User: Which surface of this CoA-binding protein, from Acidobacteriota, does my 72-residue minibinder cover?

Target: MFGPVSDGMRLFHSKSSVAVVGYSENPDRVVGKITSFLIEEGNRVTGINPKHNGAPEAKIPVKQKLADLEEAVDIIQVFRNSTALPDLAKEILSLPWRPKMVWCQQGVFHFQFQELLEREGIPVVMDACPYALRSYL

Starting binder: QSPLIRGMDSYYELIRRLRRENPNATPLELLEQLLKEIDEDADPGTEEQKHAREFASRQLEYQREQDERERQ

Folding the sequences together gives this model.
Amino acid sequence: MFGPVSDGMRLFHSKSSVAVVGYSENPDRVVGKITSFLIEEGNRVTGINPKHNGAPEAKIPVKQKLADLEEAVDIIQVFRNSTALPDLAKEILSLPWRPKMVWCQQGVFHFQFQELLEREGIPVVMDACPYALRSYL
Amino acid sequence: QSPLIRGMDSYYELIRRLRRENPNATPLELLEQLLKEIDEDADPGTEEQKHAREFASRQLEYQREQDERERQ
């Protein structure tokens, strides 16, 4: 709920590249629905899943980690438990590139995570669902 | 643009100001100050203020729990 929500929604409507951290093919997980929404809005989406084995049945391109991306993405979308966010911040800040924004899904928040990334010039939205907010813009 | 989204953006700028003005503050100190300034908002009782207070309070509770676990 805290963050530059209007800027993030504009990015999602601007045919952005998106890396989805915490991506899963499990149909019981909400990440699939939100990923489909982002694709339907015209974004180019890559999943990030450390357990990815390269199997061809994946519905979108998948990499094991952010460092495996061949080029920068505009938005990092996060579906990880909030307790994983301190380590994720370290991972993001070790990249040779910076996203325009990090967006943490509804229920995902860590105040110090936002502070660390903001200090490095990376805006962070926390505890928000871009699908739920789609009609408010 | 909905008032809800505009209010979220407004309180985000407050967070950024507090961090900039208080570079040595702990996360807990910043959240306590954030909640105080939300409560002192010139437009009290708006839906934007209510939502901002609710989220700041949940962040504060989470931070207090994390600090307590680190002491144990």

Expert: Its three helices cover the target's N-terminal stretch, M1 to S6, an aromatic patch around F109 and F111, and nearby E118, D127 and Y136. All structures and binding effects here are computed from modelled interfaces, not measured.

User: How does D9→P in the binder affect affinity?

Expert: Predicted affinity falls sharply. D9 hydrogen-bonds to the target's S6 and the backbone of V5 and S6, whereas the variant has no reliable placement. Proline cannot make those bonds and probably distorts helix 1.

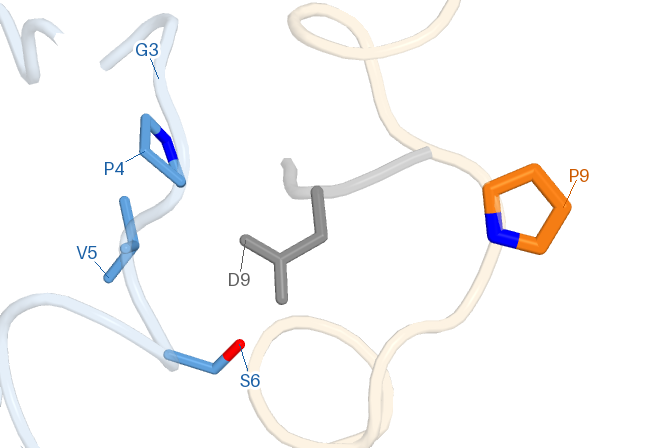
D9→P overlaid on the earlier pose near target V5 and S6, with the old side chain gray, the new one orange and target residues blue. Only one of the repeated predictions is pictured each time, with dashes for its possible hydrogen bonds; the description keeps to bonds found in a majority of the models.

User: Do M8→I and Q59→E together compromise recognition?

Expert: Yes, predicted recognition suffers. M8 touches target M1 and V5, and Q59 touches target F109, but the variant's pose is uncertain. Altered branching or a charge beside an aromatic ring could be responsible.

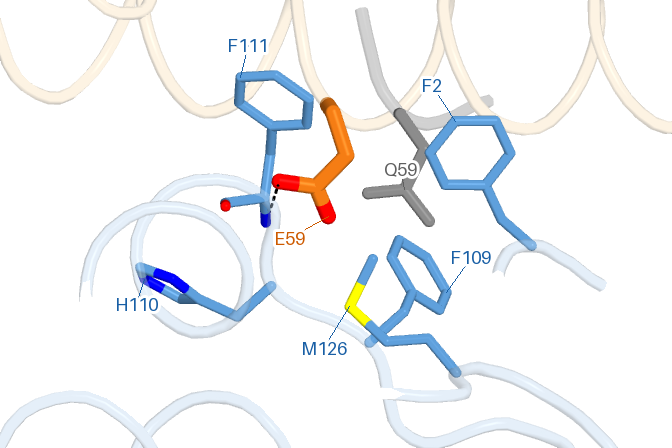
Q59→E near target F2, F109 and F111.

User: Would it bind better or worse after D9→N?

Expert: Worse, by prediction, with no dependable pose. Asparagine keeps the size but replaces one accepting oxygen with a donor, suggesting that the target's V5 and S6 backbone prefers a carboxylate.

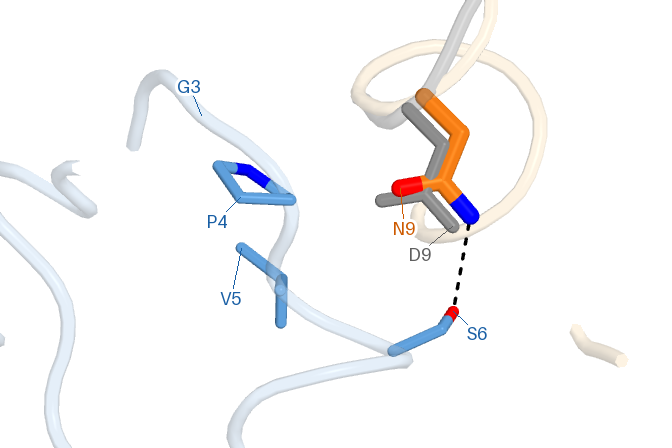
D9→N near target V5 and S6.

User: What does F55→W do to affinity?

Expert: No discernible effect is predicted. On helix 3, tryptophan keeps the contacts with target M1, F2 and D127, reaches M126 and hydrogen-bonds to D127. A larger ring seems to fit without benefit.

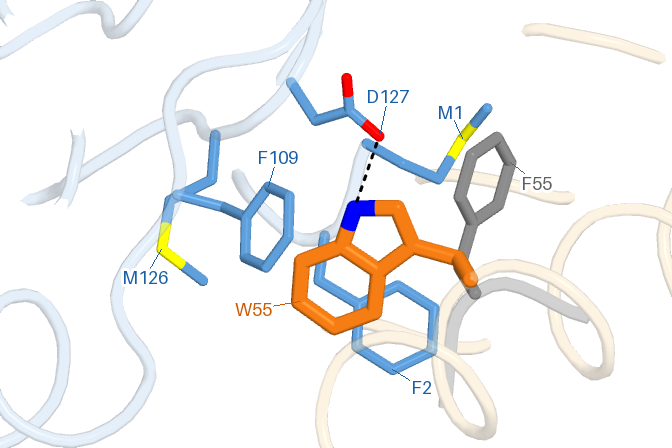
F55→W near target F2, M126 and D127.

User: Is recognition compromised by M8→D with P27→S?

Expert: Yes, in the prediction. The originals touch target M1 and V5, and Q112, respectively, while the variant cannot be placed confidently. Charge at a nonpolar contact may hurt, as may a looser helix 2.

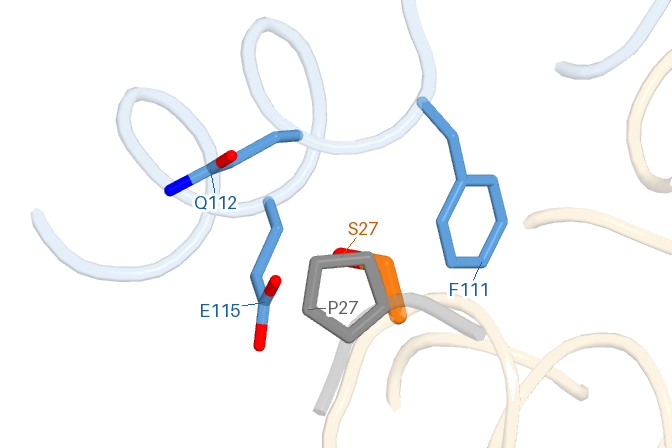
P27→S overlaid on the earlier pose near target F111 and Q112.

User: Better or worse after Q59→L?

Expert: Much better, as modelled, making this the current lead. Glutamine touches only target F109, while leucine contacts F2, F109, F111 and M126. It appears to fill a hydrophobic hollow poorly suited to an amide.

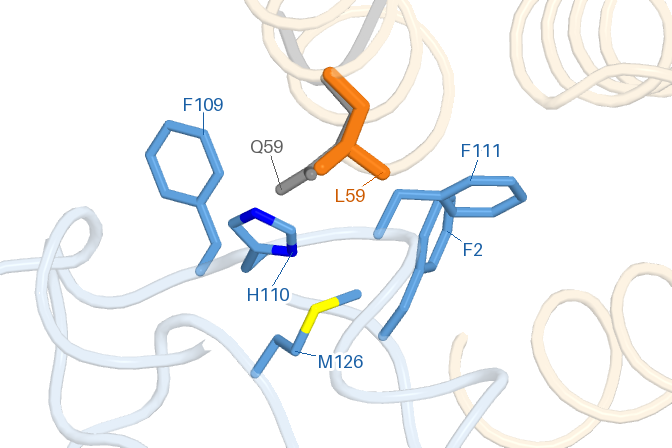
Q59→L among target F2, F109, F111 and M126.

User: How does affinity respond to F55→Y on that lead?

Expert: Predicted affinity drops steeply. F55 now contacts target M1, F2, F109, M126 and D127. Tyrosine loses F109 and M126, and binder L59 loses target F111. The hydroxyl seems hard to accommodate in this pose.

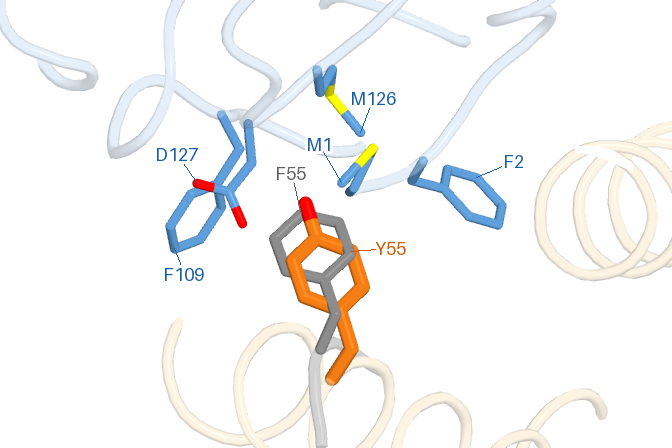
F55→Y near target F2, F109 and M126.

User: Does L30→S compromise recognition?

Expert: Yes, severely in the prediction. L30 on helix 2 rests against target F111, and with serine no convincing pose emerges. A small polar group probably leaves that ring poorly covered.

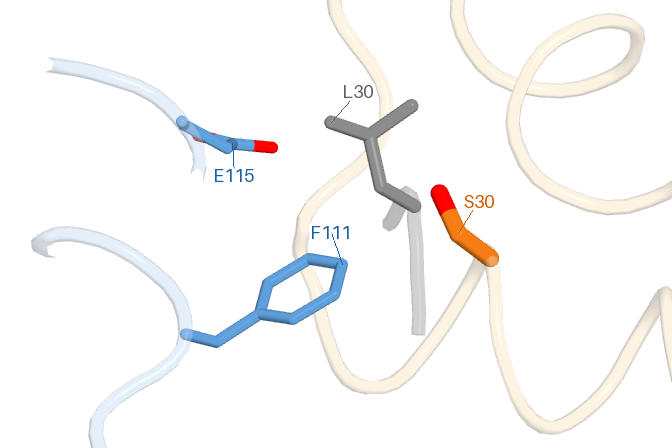
L30→S near target F111 and E115.

User: Would K50→R with F55→Y bind better or worse?

Expert: Worse is the prediction. Neither residue at binder position 50 touches the target consistently, and Y55 again loses target F109 and M126. The drop is milder than with tyrosine alone, for no clear reason.

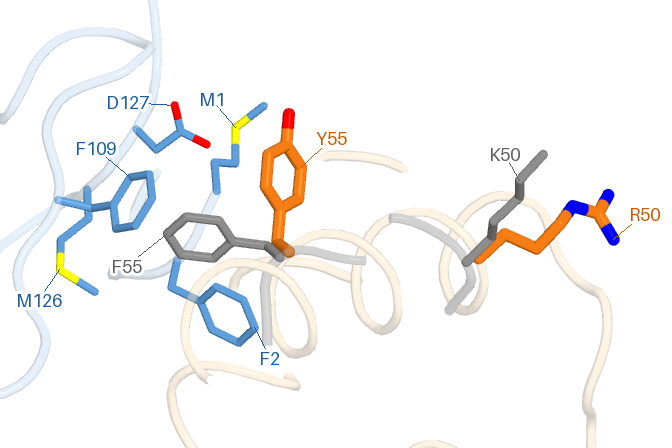
F55→Y and K50→R, with target F2, F109 and M126.

User: What is the effect of Y12→F plus F55→I on affinity?

Expert: Computed affinity decreases. F12 keeps its neighbours but lacks the hydroxyl that bonds to target E118, and I55 retains only target M1 and F2. Either loss could matter.

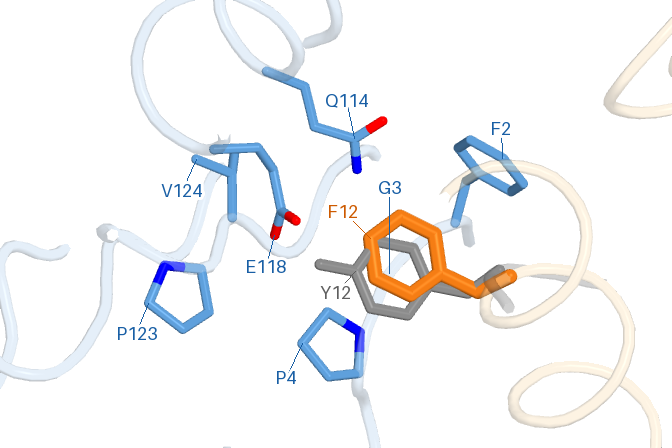
Y12→F near target P4, Q114 and E118.

User: Does A56→W impair recognition?

Expert: Yes, predicted recognition is far poorer. Both residues touch target F2, but backbone bonds from binder S2 to target Y136 and binder R19 to target F111 disappear. The bulk probably unsettles the wider interface.

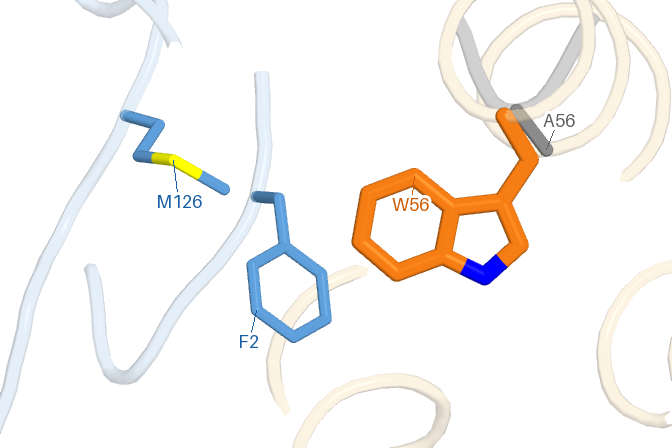
A56→W near target F2 and M126.

User: Better or worse with L30→H?

Expert: Worse, as computed. Histidine still touches target F111 and adds a hydrogen bond to E115, but binder R19 loses its bond to F111's backbone. As with serine, polarity seems a poor substitute for leucine.

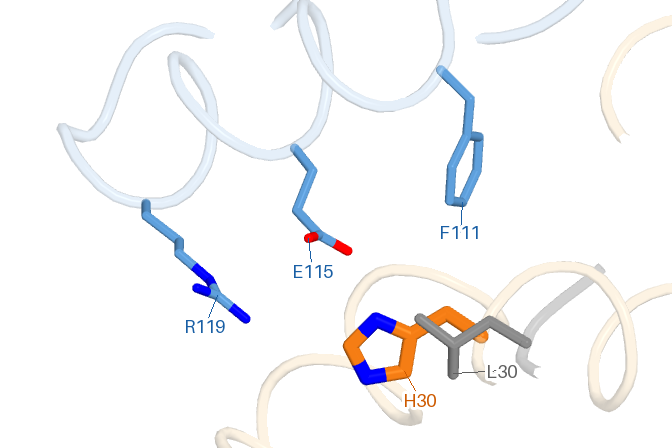
L30→H near target F111 and E115.

User: How do S2→G and F55→Y affect affinity?

Expert: A large decrease is predicted. S2 lies against target Y136 with a backbone hydrogen bond, while glycine only grazes it. Y55 contacts only target M1. Tyrosine alone already costs heavily, so glycine's share is unclear.

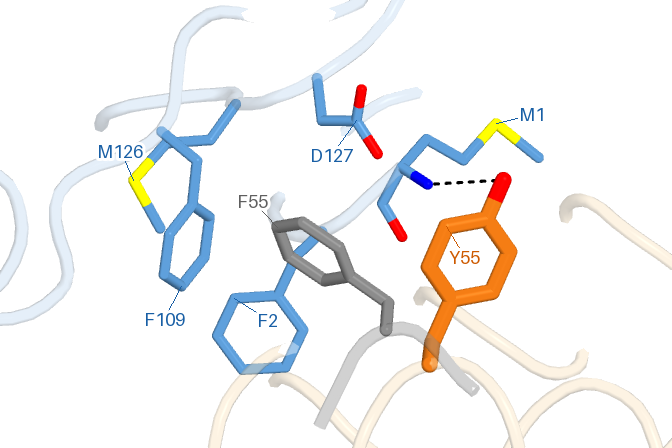
F55→Y near target M1, F2 and M126.

User: Does R58→E compromise recognition?

Expert: Yes, according to the prediction. R58 forms a salt bridge with target D127. Glutamate puts a like charge there, presumably turning attraction into repulsion.

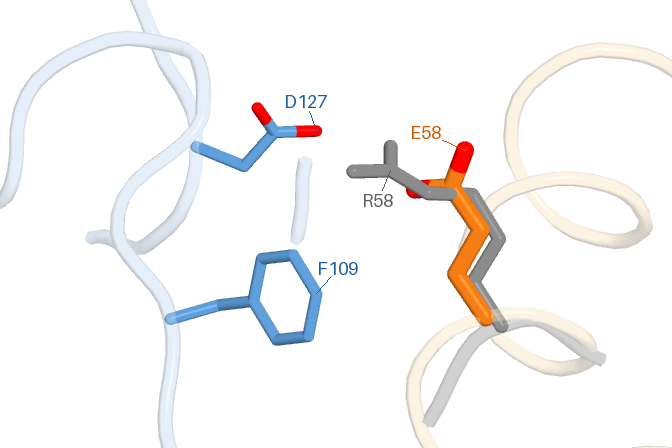
R58→E near target F109 and D127.

User: Would A52→K with F55→V bind better or worse?

Expert: Far worse, by prediction. A52 touches target F2, whereas lysine finds no stable partner, and V55 keeps only F2. Both thin the nonpolar packing, though their effects cannot be separated.

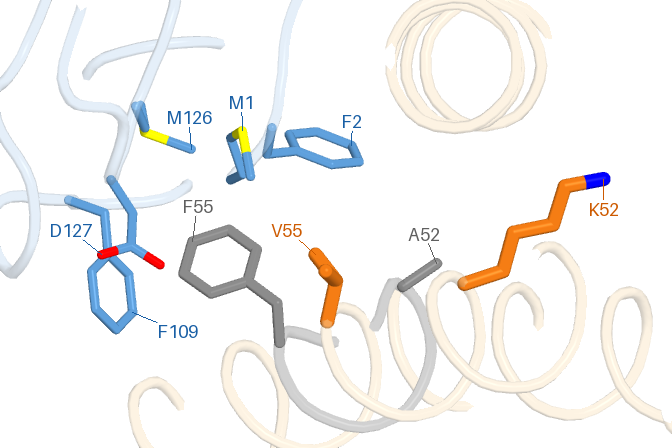
F55→V and A52→K near target M1, F2 and M126.

User: What happens to affinity with S10→I and F55→Y?

Expert: Predicted affinity rises greatly, and this becomes the current lead, retaining L59. The pose shifts: Y55 trades phenylalanine's packing for a hydrogen bond to the backbone of target M126, and binder L4 gains target L133. Neither S10 nor I10 has a lasting target contact. Since tyrosine alone hurts, isoleucine may favor a pose that satisfies the hydroxyl, but the contacts do not show how.

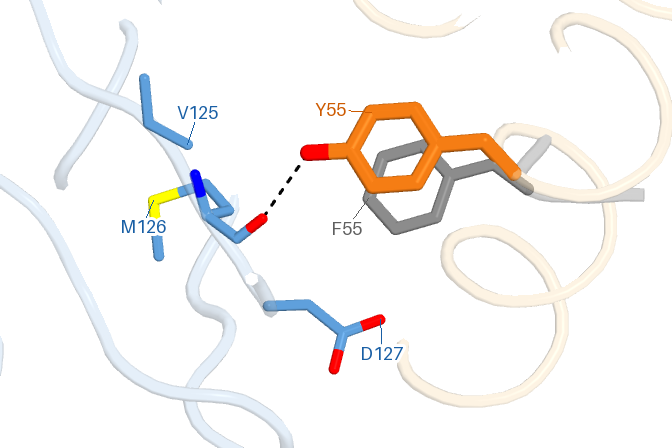
F55→Y near target V125, M126 and D127, with the old binder overlaid on the new pose.

User: Does E37→L compromise recognition?

Expert: Yes, heavily in the model. Neither residue at this helix 2 position holds a target contact, yet the pose moves again, and binder L4 and M8 lose target L133. The effect looks indirect, and its cause is unclear.

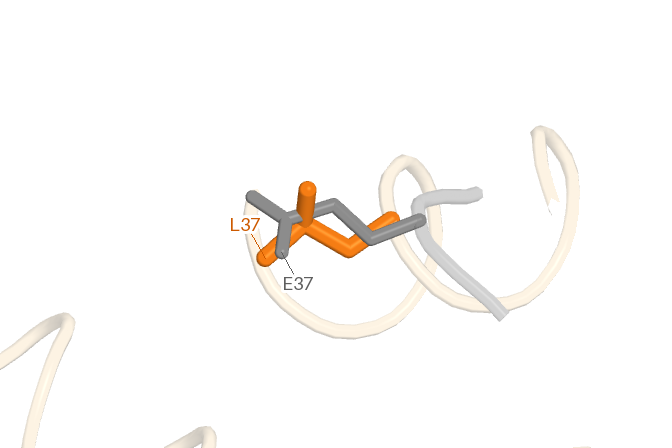
E37→L, with no target residue close enough to draw.

User: Better or worse after E54→A?

Expert: Neither, as predicted binding is similar. This helix 3 position makes no persistent target contact with either side chain, and the current lead stays.

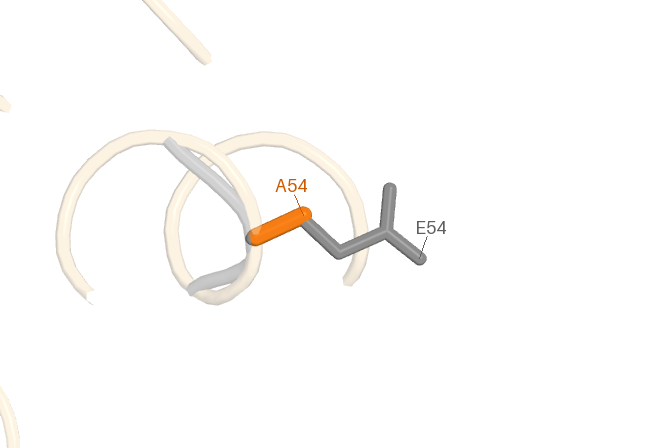
E54→A, with no target residue close enough to draw.

User: Which design is best overall, and what does this target want?

Expert: The best carries Q59→L, S10→I and F55→Y. It has a confidently modelled interface and is predicted to bind far better than the start.

Final binder: QSPLIRGMDIYYELIRRLRRENPNATPLELLEQLLKEIDEDADPGTEEQKHAREYASRLLEYQREQDERERQ

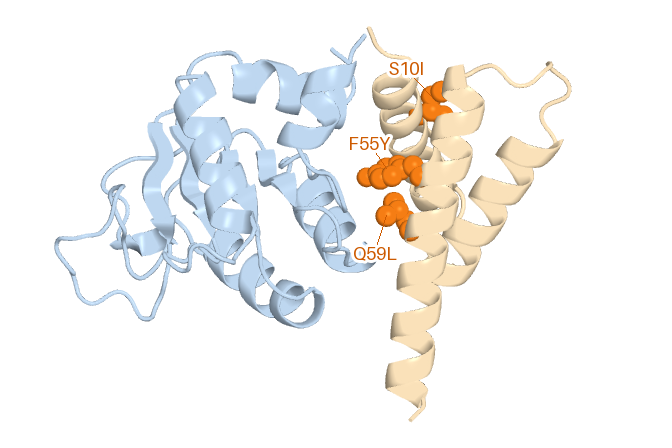
The final complex, with the target pale blue, the binder pale orange and side chains that differ from the start as orange spheres.

The predictions favor nonpolar cover for the target's aromatic patch, with binder L30 against F111 and L59 against F109. They favor aspartate at binder position 9 for the backbone of target G3, V5 and S6, and arginine at 58 for target D127. In the final pose, binder L4, I5 and M8 also cover target V5, L133 and Y136, while binder R16 and R19 pair with target E118, though none of these is tested alone.

Binder position 55 appears to suit an aromatic ring: phenylalanine or tryptophan for packing, or tyrosine bonded to target M126, which is favored only alongside I10. The predictions argue against proline or asparagine at 9, polar residues at 30, bulk at 56, negative charge at 58 and leucine at 37, even though that position sits away from the target.